Editing a helical minibinder against a bacterial carrier domain

The target was a carrier domain-containing protein from Gammaproteobacteria, possibly represented by just one of its domains. Its binding site was largely helical, with exposed hydrophobic side chains bordered by polar and charged ones.

Target sequence: MSFERIIKEQIDELTDFDINKLVSDTLIEDIGLASLDFLSIQVNIKRELNIDVDLNALTEVQPRTYGDLLQFFREKYGDCAVSGRP

Starting binder, 82 residues: SSKASIKKIAELVKELLKEGMPPEEIMQAFKTGAALTKGDIKEHEALLEILEEAEEEEPDEDLEEFIKALKEFIEYLKKANQ

Predicted complex (target, then binder):
């Protein structure tokens, strides 16, 4: 159960980005996520993990890459926020 | 995102309103998303068009309230791009 799996599924559903090419250095702007897509990401994380994502805190970090995005979740919500080994 | 993605977001908004999420909470997510991107005025306008058509077909007070908030947010975005 992880934020990374959910975020990858959302990218696959909402954009044309090839998730098999998604790496830590991938720029968020190159993925093709729009501002509206963050509602879907927040809702799906709430539904699957029961976590209320603090999107204001996310904007303060100013993430540029996919790795920056994942690090926000790891730092804010701990190990359950990152797709890691159990 | 794409036109299909915007339609999926429109359906999500309607679903969340039916589940009792306050329109203001939904709008907060859009404000945050706009801060993380370049501010997608055109995408918000496309969403507005879809939701206005849906409200016209099936009037709903919570959807009407959200539409008003979305119009105000679009106006805010236009000012921020001055």
């Amino acid at each position: 159960m992880s934020f990374e799996r959910i975020i990858k599924e959302q990218i696959d559903e909402l954009t044309d980005f090839d998730i098999n090419k998604l790496v830590s250095d991938t720029l968020i702007e190159d993925i093709g996520l729009a501002s509206l897509d963050f509602l879907s990401i927040q809702v799906n994380i709430k539904r699957e993990l029961n976590i209320d994502v603090d999107l204001n805190a996310l904007t303060e970090v100013q993430p540029r890459t996919y790795g920056d995005l994942l690090q926000f979740f790891r730092e804010k919500y701990g190990d359950c926020a990152v797709s890691g080994r159990p | 995102s794409s036109k299909a993605s915007i339609k999926k977001i429109a359906e999500l908004v309607k679903e969340l309103l039916k589940e009792g999420m306050p329109p203001e909470e939904i709008m907060q997510a859009f404000k945050t998303g706009a801060a993380l991107t370049k501010g997608d005025i055109k995408e918000h306008e496309a969403l507005l068009e879809i939701l206005e058509e849906a409200e016209e077909e099936e009037p709903d007070e919570d959807l009407e309230e959200f539409i008003k908030a979305l119009k105000e947010f679009i106006e805010y975005l236009k000012k921020a791009n001055q």

All structures and outcomes were computed rather than measured, with changes in binding reflecting how a structure prediction model rated each interface.

At the start, I9, L12 and L16 on binder helix 1 lay along target L36, L39, S40 and V43. Beside them, binder K8 formed a salt bridge with target E13, as did binder E15 and E19 with target R47. Helix 2 brought binder I26, A29 and F30 against target L39, while H44 and L47 on helix 3 met target L36. Each design was made from the running best, initially this starting binder, and every edit refers to a binder residue.

Design 1. The edits A29->L in helix 2 and E43->P in helix 3 were predicted to weaken binding greatly. Binder A29 had rested against target L39, while E43 had only grazed target A34, S35 and L36. The edited binder could not be placed reliably, so there were no new contacts to inspect. Leucine may have fitted poorly, or proline may have disturbed its helix.

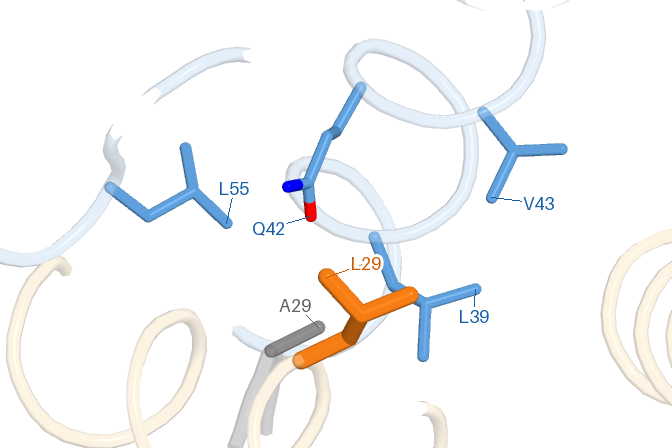
The A29->L edit, with the old side chain in gray, the new one in orange, and target L39, Q42, V43 and L55 in blue. Each close-up shows one of several predicted models, with close polar atoms joined by dashes; only those that persist from model to model count as bonds in the text.

Design 2. With L36->F in helix 2 and H44->M in helix 3, the modelled interaction got weaker. Phenylalanine kept the leucine's contacts with target F38, L58 and P63 but lost T59. Methionine gave up the histidine's packing against target L36 and merely brushed S35. Either loss could have mattered.

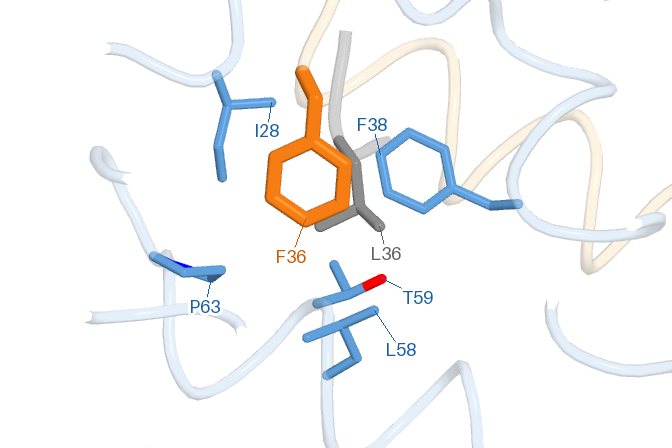
The L36->F edit beside target F38, L58, T59 and P63.

Design 3. Combining K8->H in helix 1 with F30->W in helix 2 was expected to hurt badly. Binder K8 had paired with target E13, and F30 had covered target L36 and L39. No dependable arrangement of the new complex emerged. A mostly uncharged histidine would replace a salt bridge poorly, and tryptophan may have been too large.

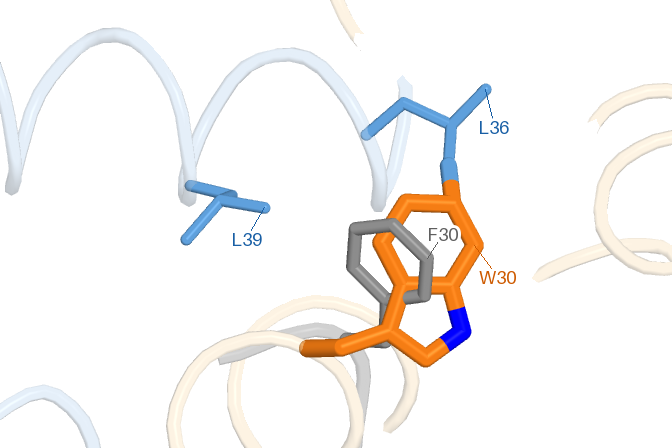
The F30->W edit with target L36 and L39.

Design 4. A binder carrying L12->I and E19->D in helix 1 and A35->E in helix 2 was predicted to bind more weakly. Isoleucine retained the contacts with target L39, S40 and V43, and position 35 still only skimmed target T59. The clearest difference was the lost salt bridge from position 19 to target R47, probably because aspartate is one methylene shorter than glutamate.

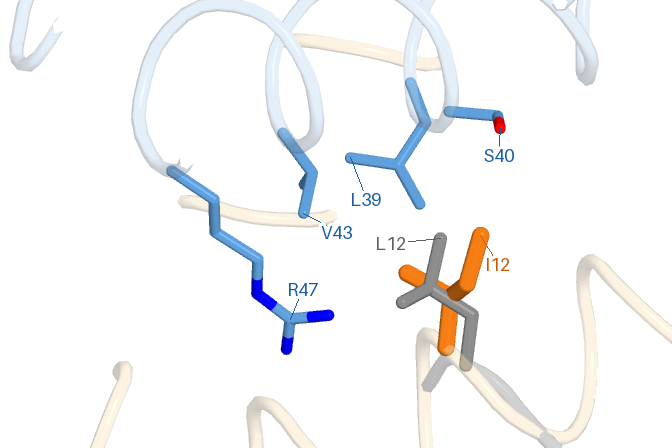
The L12->I edit near target L39, S40, V43 and R47.

Design 5. Two tyrosine edits, S5->Y in helix 1 and A29->Y in helix 2, were expected to reduce affinity. Binder Y5 still hydrogen-bonded to target D37 and added packing against target L14, L36 and D37, while Y29 reached beyond target L39 to Q42 and V43. However, binder S1 lost its backbone hydrogen bond to target G32, and L47 left target L36. The large rings may have made their contacts at the expense of the overall fit.

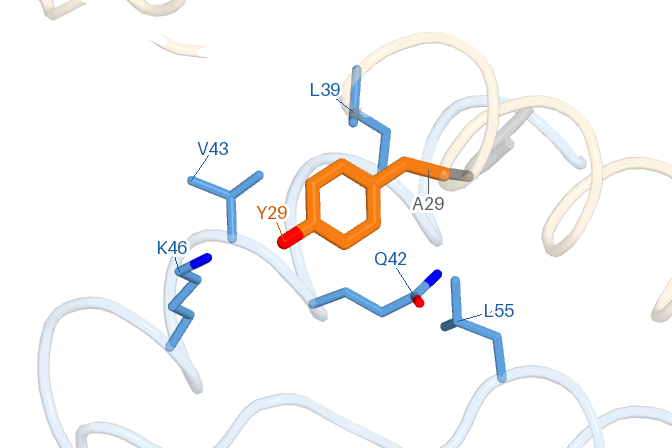
The A29->Y edit alongside target L39, Q42 and V43.

Design 6. The single edit I9->M in helix 1 left predicted binding about the same. Isoleucine had touched target L36, and the longer methionine reached L39 as well. Binder Q28 and T32 gained contacts with target L55, but binder E25 came close to the like-charged target D52, perhaps offsetting them. The edit was not kept.

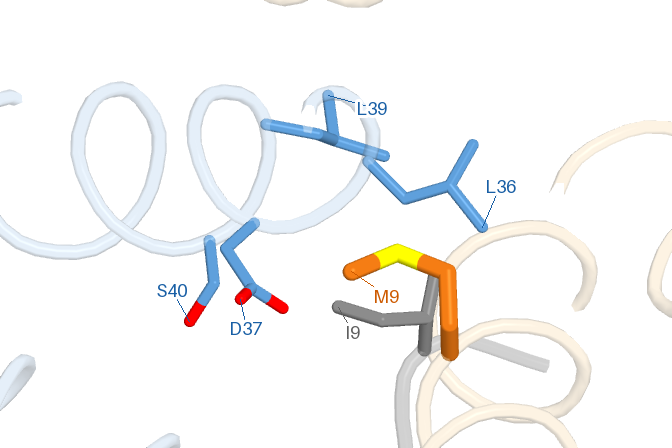
The I9->M edit next to target L36 and L39.

Design 7. The modelled interaction got weaker when S5->A in helix 1 was joined by I26->N and T32->V in helix 2. Alanine traded a hydrogen bond to target D37 for contact with L14, and asparagine nearly lost hold of target L39. Valine kept target L55 and added T59, but lacked the hydroxyl that had bonded to N56. Uncovering L39 and removing those hydrogen bonds were both plausible costs.

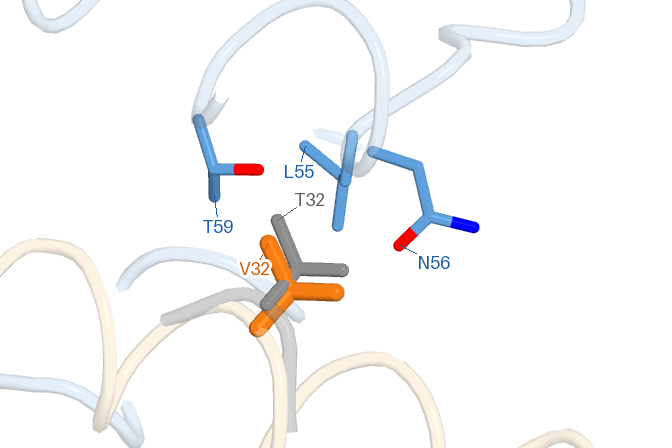
The T32->V edit with target L55, N56 and T59.

Design 8. Introducing L16->Y in helix 1 and L47->Y in helix 3 was predicted to weaken binding. Binder Y16 kept target L39 and V43, and Y47 kept target L36 while adding A34. Yet binder L12 and F30 both came away from target L39, and the bond from binder S1 to target G32 disappeared. The tyrosines may have propped their neighbours off the surface.

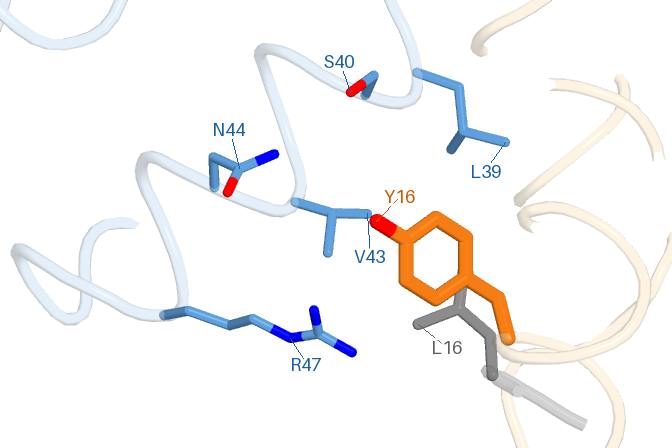
The L16->Y edit near target L39, V43 and R47.

Design 9. Together, Q28->R and A29->S in helix 2 and T37->V in the following loop were expected to enhance affinity. Serine stayed against target L39 and added a hydrogen bond to Q42. Valine settled against target A34, S35 and F38, which the similarly shaped but more polar threonine had hardly engaged. These gains apparently outweighed the loss of the bond from binder Q28 to target N56, as arginine made no stable contact here. All three edits entered the running best.

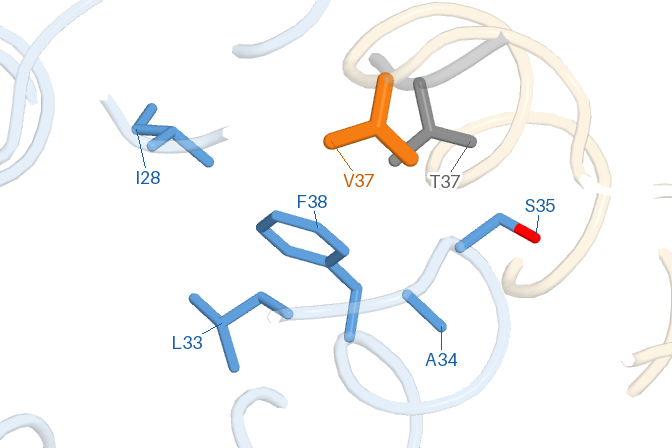
The T37->V edit beside target A34, S35 and F38.

Design 10. The edit K8->G in helix 1 made little difference to the modelled interaction. It removed the lysine's salt bridge, packing and hydrogen bond with target E13, and binder S5 lost target L14 and D37. Meanwhile, binder R28 gained target L55, and T32 gained target L58 and T59. Either this end of helix 1 contributed little or helix 2 compensated. The running best kept K8.

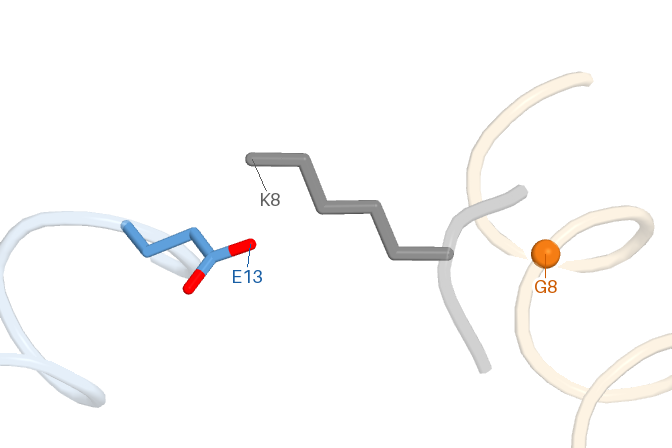
The K8->G edit and target E13.

Design 11. With G39->P, in the loop between helices 2 and 3, the binder was predicted to bind more tightly. Glycine had made no lasting contact and proline only brushed target S35, so contacts did not explain the gain. Proline restricts the backbone and may have steadied the loop carrying binder V37. The edit was carried forward.

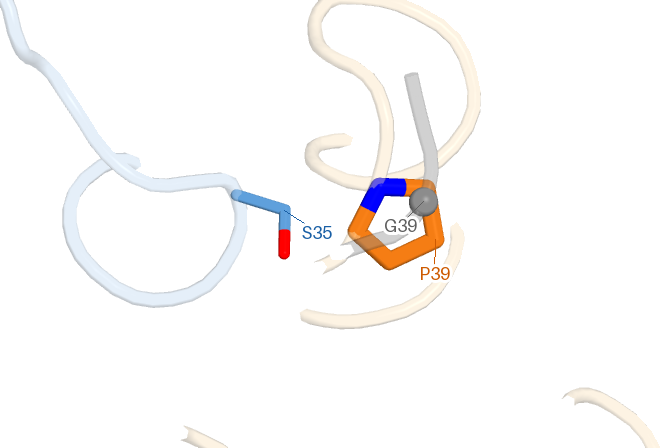
The G39->P edit near target S35.

Design 12. Pairing S5->Q with I9->M in helix 1 was expected to help. Glutamine hydrogen-bonded to the backbone of target L14, replacing serine's bond to D37, and methionine again spanned target L36 and L39. Binder S29 gained a bond to the backbone of target L39, while K8 lost its salt bridge. Since I9->M alone had been neutral, the gain may have depended on glutamine or on the edits adopted in between. Both edits joined the running best.

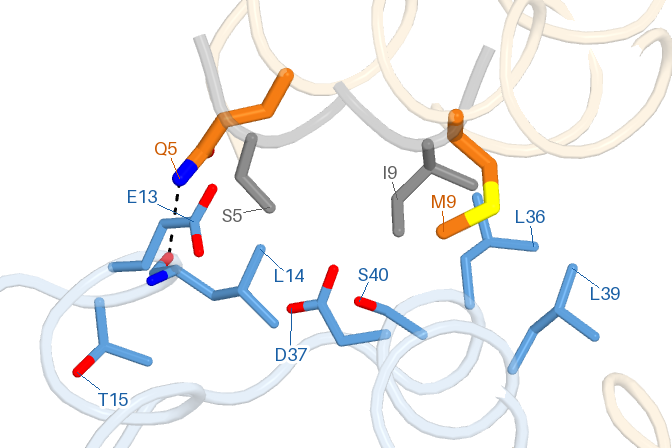
The I9->M and S5->Q edits with target L14, L36, D37 and L39.

Design 13. After E25->G in helix 2 and L47->Q in helix 3, the modelled interaction got much weaker. Glycine lost the glutamate's marginal contacts with target Q42 and K46, and glutamine scarcely reached target L36, where leucine had packed. Binder Q5 also lost its bond to target L14. A flexible glycine within a helix and a polar replacement for leucine may both have loosened the binder's fold.

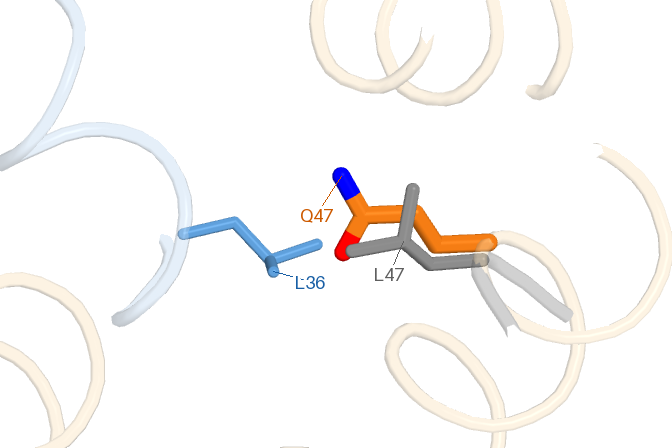
The L47->Q edit beside target L36.

Design 14. On its own, I26->Y in helix 2 was expected to reduce affinity sharply. Tyrosine met target L39 as isoleucine had, but binder L47 lost target L36. That modest change did not fully explain so large an effect, although the ring may have been too bulky for the helices to seat properly.

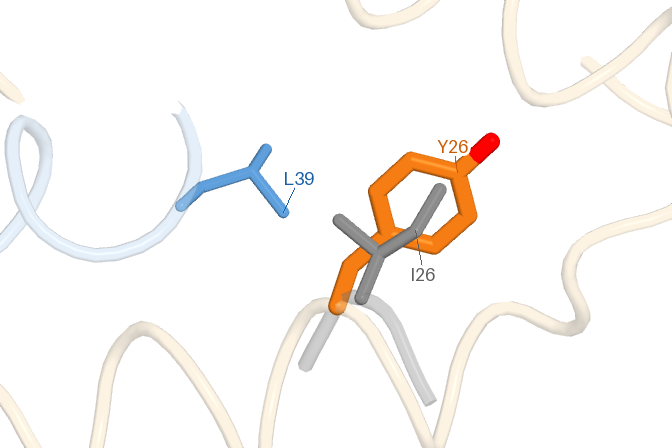
The I26->Y edit next to target L39.

Design 15. The helix 2 edits F30->W and L36->F were predicted to weaken binding severely. Binder F36 kept target F38, L58 and P63 and added T59. Tryptophan retained target L36 but lost L39, as did binder M9 and L12. Both designs containing W30 had now fared very poorly, suggesting that it disrupted packing around target L39, though neither tested it alone.

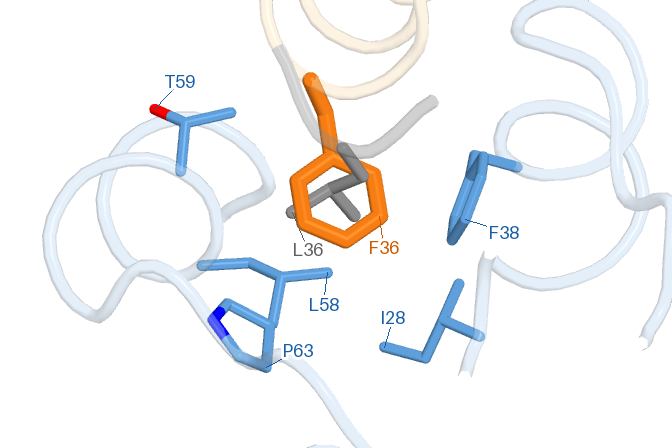
The L36->F edit among target F38, L58, T59 and P63.

Design 16. Making L16->V in helix 1 and E25->R in helix 2 was predicted to strengthen binding. Valine kept target V43 but no longer reached L39. Where glutamate had made only glancing contact, arginine hydrogen-bonded to target Q42 and the backbone of V53 and lay against L55. Its positive charge may also have suited nearby target D52. Arginine seemed the likelier contributor, but the edits were not separated, and both were kept.

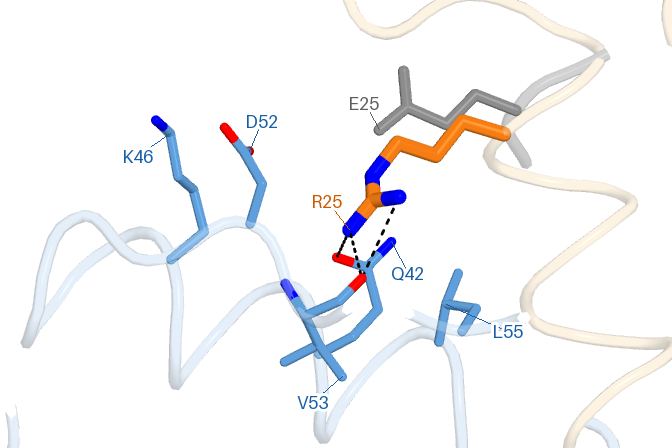
The E25->R edit with target Q42, D52, V53 and L55.

Design 17. The combination of R28->M and F30->Q in helix 2 was expected to hurt considerably. In the running best, binder R28 had come to touch target L55 and hydrogen-bond to N56, and methionine preserved only the first contact. Glutamine kept target L36 but lost L39, while binder R25 lost its bond to target Q42. Placing a polar amide over two leucines was probably costly.

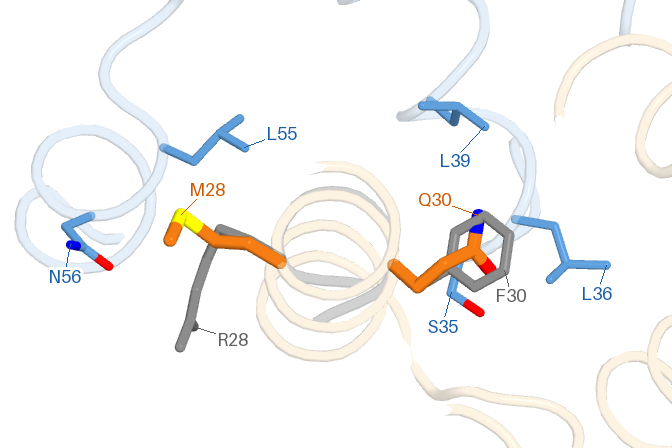
The F30->Q and R28->M edits with target L36, L39, L55 and N56.

The best overall was design 16, which was predicted to bind far more tightly than the starting binder and had a confidently modelled interface. It carried S5->Q, I9->M, L16->V, E25->R, Q28->R, A29->S, T37->V and G39->P.

Final sequence: SSKAQIKKMAELVKEVLKEGMPPERIMRSFKTGAALVKPDIKEHEALLEILEEAEEEEPDEDLEEFIKALKEFIEYLKKANQ

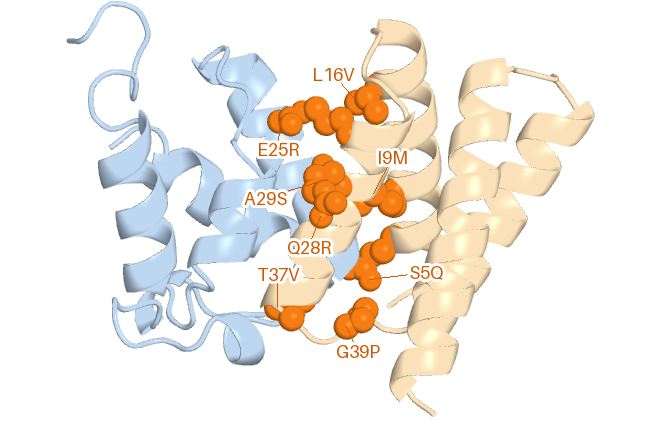
The whole final complex, with the target in pale blue, the binder in pale orange and the side chains that differ from the start as orange spheres.

For this target, the predictions favored closely fitted hydrophobic side chains over target L36, L39 and V43, supplied by binder M9, L12, V16, I26 and F30, with H44 alongside. A second patch around target F38 suited binder L36 and V37, followed by proline at loop position 39. Around these patches, the favored design used polar groups with the right reach: a long R25 and a small S29 for target Q42, R28 and T32 for the stretch from target L55 to T59, and glutamates at binder positions 15 and 19 for target R47. Binder K8 appeared dispensable.

The predictions disfavored tyrosine at binder position 26. On the less certain evidence of combined edits, they also argued against extra bulk at 16, 29, 30, 36 and 47, polar amides at 26, 30 and 47, a shorter acid at 19, and glycine at 25 or proline at 43 within the helices.